# Designing a minibinder against CoA pyrophosphatase

The target was CoA pyrophosphatase from Chloroflexota: MDVSLTAVRQALTLPDFDVHSAWARMIPQSRRMRRPIEKPGNARQAGVLVLLYHHAGELTFVLTRRTDTLSSHSGQISLPGGRHEPQDDTTQETALREACEEIGICTVLDVLGSLTPLYVNVSDFEVTPYVAYTADRPAFNIDPVEVAYVIEMPVRLLLDDTIKDREQWNLHGYDLDVPFYRYGEHVIWGATAIMLSEFEGRLRTVMNTPT

The starting binder was: RRKFTVDASSKEGIPQPPEAFRQAVEKHFGVDVPPGSVVELDLSDEEIEDFIDFAADFMASQPFANR

Predicted starting complex, target first:
């Protein structure tokens, strides 16, 4: 079932959405899973972008495969975005600036709203995802220093349970359970998957799709 | 106490977990774990459990844990 822009707009305005249940589906877990640590008042800020557009007849969004570096060898899949910098007045400006820098999307976008800020306690970051729309598929111009390539994923696949799985790592008799989305050869996990799980949950609520 | 082995050359799992796991070990214990190496740590059961809880949080924080 295709996801409409109308459904997205409704999903972003839901009152009292249970975001913690949505996040929990994609949070890696240990046996001693604890509640999230309360955010300090001075967390570092980041903004990321869920950019929606029509491609191949359906609503689509873009992810990036990060370029490997000496300090970050994984080439992880993430949303366009990055750290707040002094020139940004808001994390929305951060998300838009980073999308322009990383994948060449520098035009004015229709920002539809935001998802819940996600606190990532290991690095003391609060990450705010913004959902934006442009009607036509963007002309991507990647910065190869930052980005190896873009990945264009249909929004409807977030609602497809067959692409979601969990991998259990046994680490010397202790289990670490890592949930993820799979899209072709790509595996989406960590903060990116957690944020997309909120977006998925909001869409399911407005479309009456069972979880 | 027991030997806790970190094999940074692992080929198992989703593509990023071996690198994220290696980085988690370095960050939590303050040790060098070069890519492709095998490192052993002498840890109690409680230290192992604490690390596994940290590793879950570390993986949940990616890609922002190292930024």
């Amino acid at each position: 079932m295709d996801v409409s822009l109308t459904a997205v707009r409704q999903a972003l305005t839901l009152p009292d959405f249970d975001v913690h249940s949505a996040w929990a589906r994609m949070i890696p877990q240990s046996r001693r899973m604890r509640r999230p640590i309360e955010k300090p008042g001075n967390a570092r800020q980041a903004g990321v972008l869920v950019l929606l557009y029509h491609h191949a007849g359906e609503l689509t969004f873009v992810l990036t495969r990060r370029t490997d570096t000496l300090s970050s060898h994984s080439g992880q899949i993430s949303l366009p975005g990055g750290r707040h910098e002094p020139q940004d007045d808001t994390t929305q400006e951060t998300a838009l600036r980073e999308a322009c820098e990383e994948i060449g999307i520098c035009t004015v976008l229709d920002v539809l709203g935001s998802l819940t800020p996600l606190y990532v306690n290991v690095s003391d970051f609060e990450v705010t995802p913004y959902v934006a729309y442009t009607a036509d598929r963007p002309a991507f111009n990647i910065d190869p220093v930052e980005v190896a390539y873009v990945i264009e994923m249909p929004v409807r696949l977030l609602l497809d349970d067959t692409i979601k799985d969990r991998e259990q790592w046994n680490l010397h008799g202790y289990d670490l359970d890592v949930p993820f989305y799979r899209y072709g050869e790509h595996v989406i996990w960590g903060a990116t998957a957690i944020m997309l799980s909120e977006f998925e949950g909001r869409l399911r609520t407005v479309m009456n799709t069972p979880t | 106490r027991r030997k806790f082995t970190v094999d940074a050359s692992s080929k198992e799992g989703i593509p990023q977990p071996p690198e994220a796991f290696r980085q988690a070990v370095e960050k939590h214990f303050g040790v060098d774990v070069p890519p492709g190496s095998v490192v052993e740590l002498d840890l109690s059961d409680e230290e192992i459990e604490d690390f596994i809880d940290f590793a879950a949080d570390f993986m949940a924080s990616q890609p922002f844990a190292n930024r």

All structures and binding effects described here were computed, and none was measured.

## The second helix, facing target Pro28

In round 1, Arg2→His + Met59→Tyr was predicted to reduce affinity sharply compared with the template, the best design so far. Binder Arg2 had hydrogen-bonded to the backbone of target His172, while binder Met59 had rested against target Pro28, Leu176 and Trp189. A rigid ring may have fitted there less well than flexible methionine, but the variant could not be placed reliably.

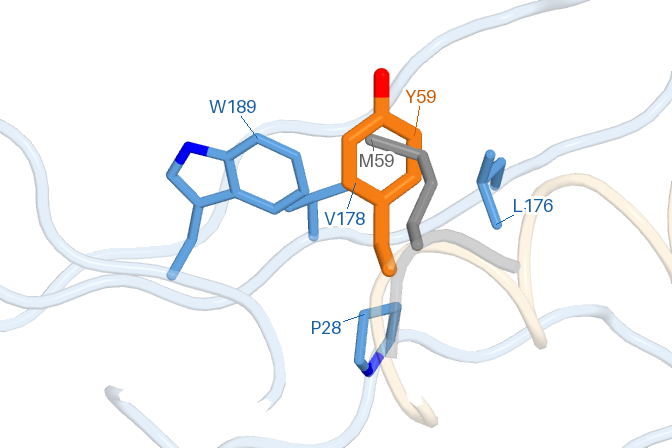
Met59→Tyr, overlaid on the template's pose, with the old side chain gray, the new one orange and target Pro28, Leu176, Val178 and Trp189 blue. Throughout, dashed lines are the polar contacts of just the one model drawn; the text goes by what most predictions agree on, which may be fewer bonds.

As a result of Gln16→Glu + Met59→Phe in round 2, much predicted affinity was lost. Binder Gln16 had touched target Trp189 and hydrogen-bonded to the backbone of target Ser74. No dependable pose emerged, so either the new charge or the ring could have been responsible.

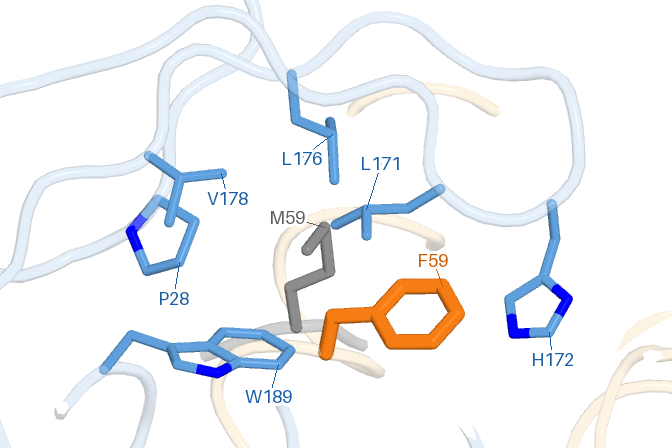
Met59→Phe among target Pro28, Leu171, Leu176 and Trp189.

Round 3's mutant, Phe4→Thr + Ala56→Tyr, was computationally classed as strongly affinity-reducing. Binder Phe4 had lain against target His172, and binder Ala56 against target Gln29. The new arrangement was uncertain, but threonine may have sacrificed aromatic packing, and tyrosine may have crowded the helix.

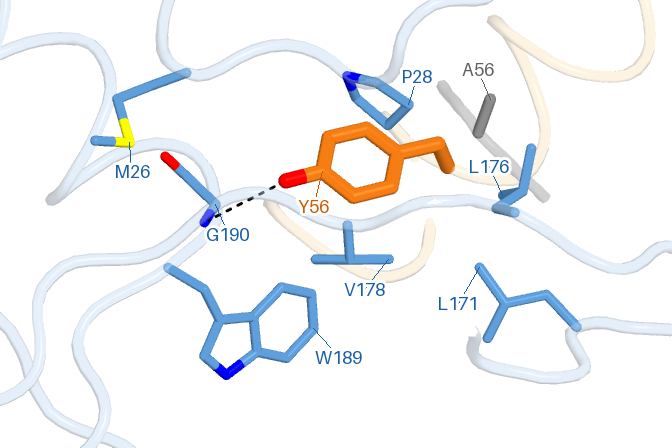
Ala56→Tyr near target Met26, Pro28, Leu176 and Trp189.

Following Phe4→Arg + Ala60→Thr in round 4, the target was expected to be bound far more weakly than by the template. Binder Ala60 had touched target Pro28 and shared a backbone hydrogen bond with target Ala191. Such close approach probably left little room for branched threonine, although no trustworthy pose showed this and Phe4 was also gone.

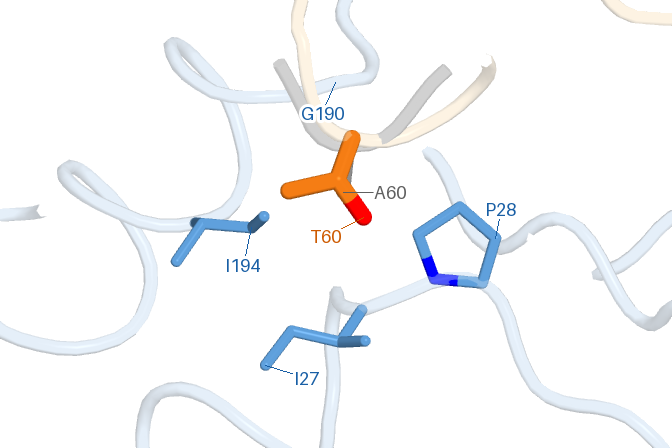
Ala60→Thr beside target Ile27, Pro28, Gly190 and Ile194.

The Phe54→Tyr + Met59→Gln variant of round 5 was predicted to bind more weakly than the template. Binder Phe54 had covered target Val122; the new contacts were unresolved. Glutamine is roughly methionine's size but polar, so together with the aromatic replacements it suggested that position 59 preferred a flexible, nonpolar chain. None of those mutations was tested alone.

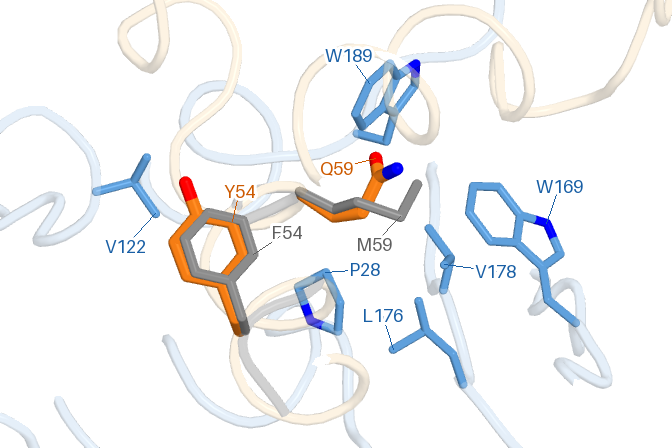
Phe54→Tyr + Met59→Gln with target Pro28, Val122, Leu176 and Trp189.

## Around target Trp189 and Arg32

In round 6, the computed outcome of Pro17→Phe + Gln62→Trp was improved engagement of the target. In the binder's first helix, Pro17 had touched only target Trp169, whereas phenylalanine also reached Glu167, Val178 and Trp189, plausibly burying more nonpolar surface. In the binder's tail, Trp62 kept glutamine's contacts with target Trp189 and Ala191 and added Gln76. Binder Glu49 also gained a hydrogen bond to target Tyr174. Both mutations entered the template, their separate contributions unknown.

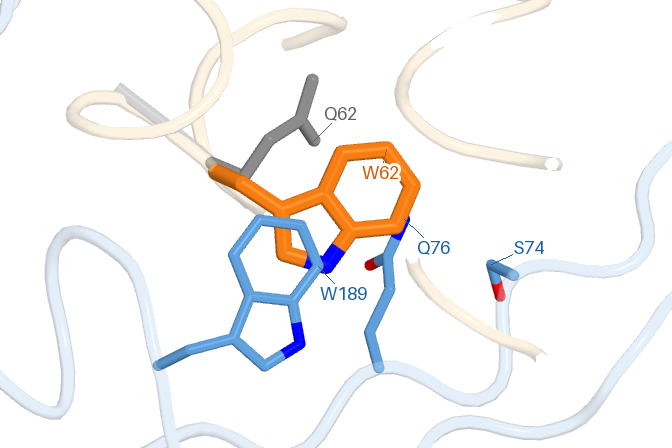
Gln62→Trp beside target Ser74, Gln76 and Trp189.

Round 7's Arg22→Leu + Asp53→Ile was predicted to reduce affinity greatly relative to this template. Binder Arg22 had only grazed target Ser71, but binder Asp53 had formed a salt bridge with target Arg32 and hydrogen bonds with Ser30 and Arg34. The variant found no convincing placement, perhaps because isoleucine could not complement this polar, positively charged patch.

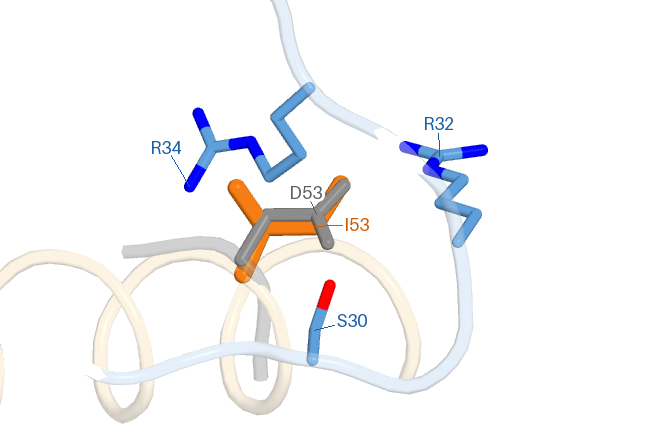
Asp53→Ile, overlaid on the template's pose, with target Ser30, Arg32 and Arg34.

As a result of Ser10→Ala + Trp62→Met in round 8, predicted affinity was gained, and both mutations were kept. Binder loop position 10 made no lasting target contact before or after. Binder Met62 retained tryptophan's partners, while elsewhere Met59 reached target Val178 and Glu49 lost its hydrogen bond to target Tyr174. These small shifts did not clearly explain the gain.

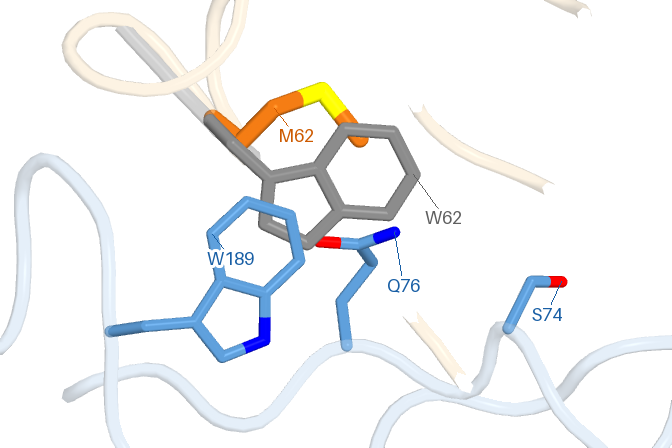
Trp62→Met beside target Ser74, Gln76 and Trp189.

## The target strands around Trp169 and the loop around Val122

Round 9's mutant, Thr5→Gln + Ile52→Asn, was classed by prediction as strongly affinity-reducing. Binder Thr5 had bonded to target His172 through its backbone, which glutamine could in principle preserve. Binder Ile52 had nestled against target Leu171 and Tyr174, largely nonpolar neighbors that probably suited asparagine poorly. The variant's pose was too uncertain to confirm this.

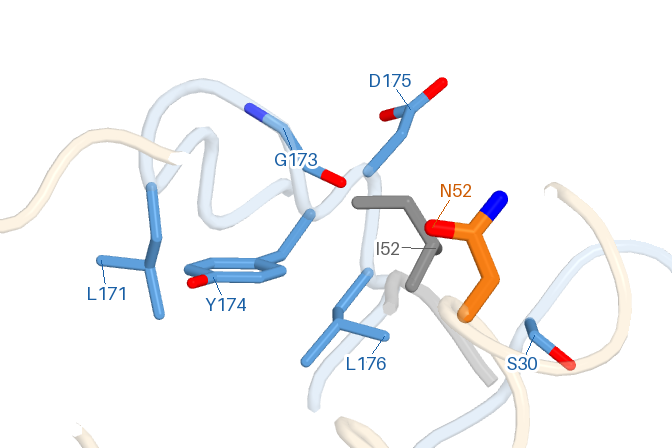
Ile52→Asn near target Ser30, Leu171, Tyr174 and Leu176.

Following Phe17→Ile + Phe64→Pro in round 10, modelled binding was far weaker than the template's. Binder Ile17 kept most of the ring's partners but lost target Phe180. Binder position 64 gave up target Val127 and a backbone hydrogen bond to Ser123, meeting target His73 instead. The tail apparently shifted, and new bonds from binder Arg67 to target Arg83 and Glu146 did not compensate.

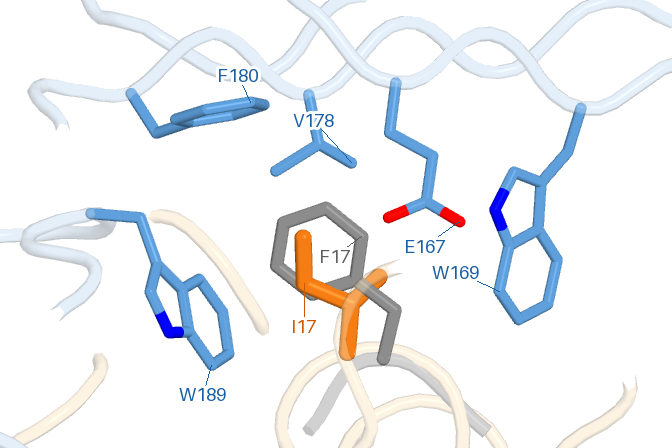
Phe17→Ile among target Glu167, Trp169, Val178, Phe180 and Trp189.

The Phe4→Thr + Ile14→Lys variant of round 11 was expected to bind much more weakly. Binder loop residue Ile14 had leaned on target Glu167, Phe180 and Val187. Lysine may have brought charge onto a mostly nonpolar surface near target Arg182, but its placement was unreliable, and binder Phe4 had again been removed.

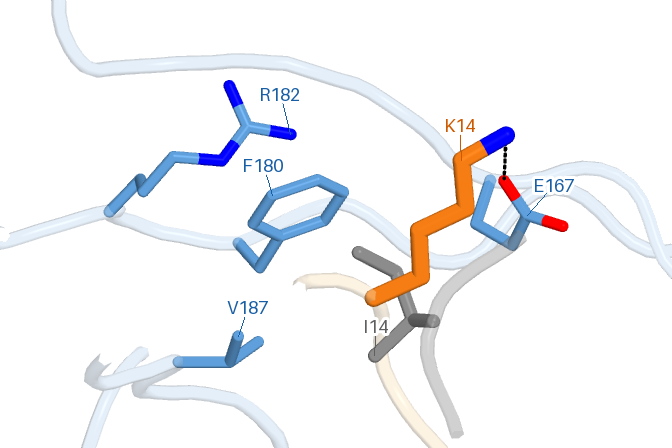
Ile14→Lys near target Glu167, Phe180, Arg182 and Val187.

In round 12, the computed outcome of Phe54→Asp + Ala60→Met was a large loss of engagement. Binder position 54 let go of target Val122. Binder Met60 kept the backbone bond to target Ala191 but traded target Pro28 for Ile194, and binder Asp57 lost its hydrogen bond to target Asn121. Lost hydrophobic cover, added bulk or both apparently outweighed new packing by the tail.

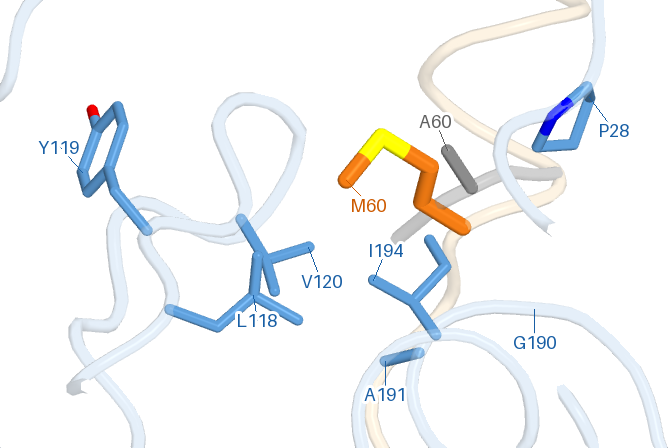
Ala60→Met among target Pro28, Val120, Ala191 and Ile194.

Round 13's Pro18→Ala + Phe58→Tyr was predicted to enhance affinity, and the variant became the template. Binder position 18 still touched target Trp169 and position 58 still met target Val122, while Met59 lost target Val178. The contacts left the gain unexplained. Alanine might have steadied the first helix, or tyrosine's hydroxyl suited a partly exposed site.

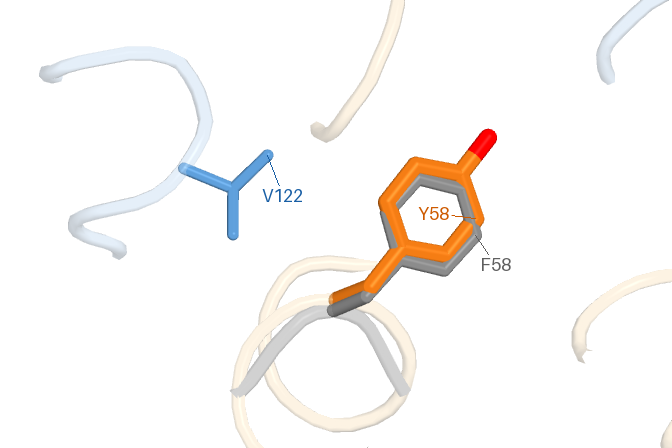
Phe58→Tyr beside target Val122.

As a result of Phe17→Ile + Phe64→Ala in round 14, predicted affinity was lost. Binder Ile17 no longer reached target Glu167, Phe180 or Val187. Binder Ala64 merely brushed target Ser123, losing the backbone bond there and the packing against target Phe125, Val127 and Ala191. As in round 10, at least one of the rings seemed to matter.

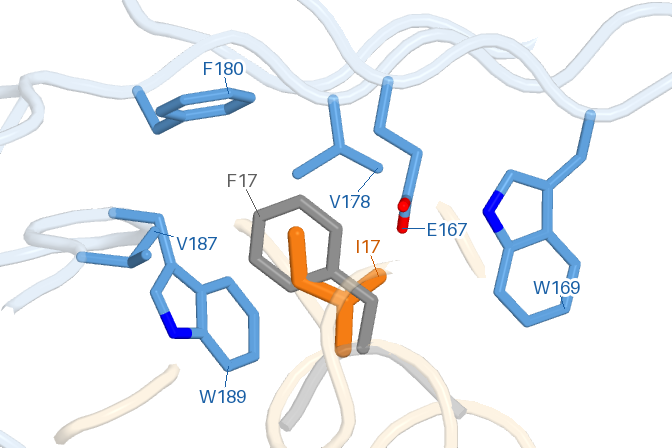
Phe17→Ile with target Glu167, Trp169, Phe180, Val187 and Trp189.

Round 15's mutant, Arg2→Val + Phe17→Tyr, was computationally classed as affinity-reducing. Binder Val2 lost arginine's hold on target His172. Binder Tyr17 lost target Phe180 and Val187, and binder Ile14 lost its backbone bond to target Glu167. The hydroxyl may have displaced the ring, though the missing arginine could equally have been the cause.

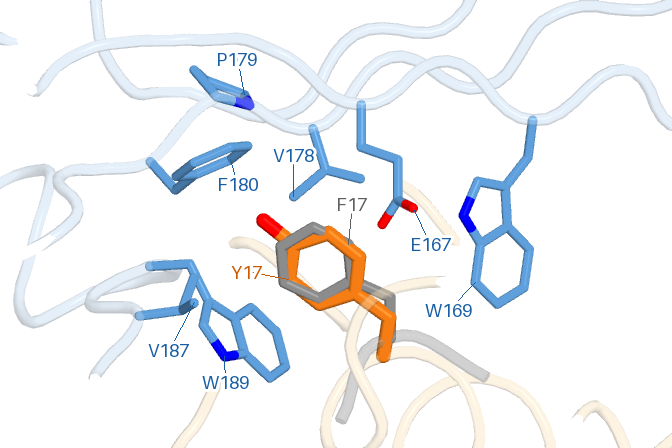
Phe17→Tyr with target Glu167, Trp169, Val178, Phe180 and Val187.

## The whole interface

The best design came from round 13. It carried Ser10→Ala + Pro17→Phe + Pro18→Ala + Phe58→Tyr + Gln62→Met, had a confidently modelled interface and was predicted to bind far better than the starting binder.

Its sequence was: RRKFTVDASAKEGIPQFAEAFRQAVEKHFGVDVPPGSVVELDLSDEEIEDFIDFAADYMASMPFANR

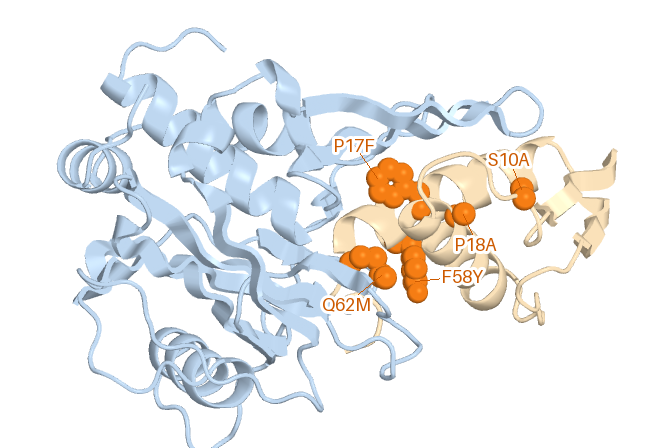
The final complex, with the target pale blue, the binder pale orange and side chains differing from the start as orange spheres.

The predictions favored nonpolar cover of the target surface around Trp169, Leu171, Phe180 and Trp189, supplied by binder Ile14, Phe17, Ile52 and flexible Met59. They also favored aromatic binder residues at 54 and 58 against target Val122 and at 64 against target Val127, small ones at 56 and 60 beside target Pro28, and an acid at 53 facing target Arg32. The best design also held target His172 through binder Arg2, Phe4 and Thr5, and target Ala191 through the backbones of binder Ala60 and Met62.

Designs fared worse with rings or glutamine at binder position 59, bulk at 56 or 60, polar replacements at 14 or 52, or the loss of Phe4, Phe17, Asp53 or Phe64. Because mutations always came in pairs, each single-position preference remained an inference.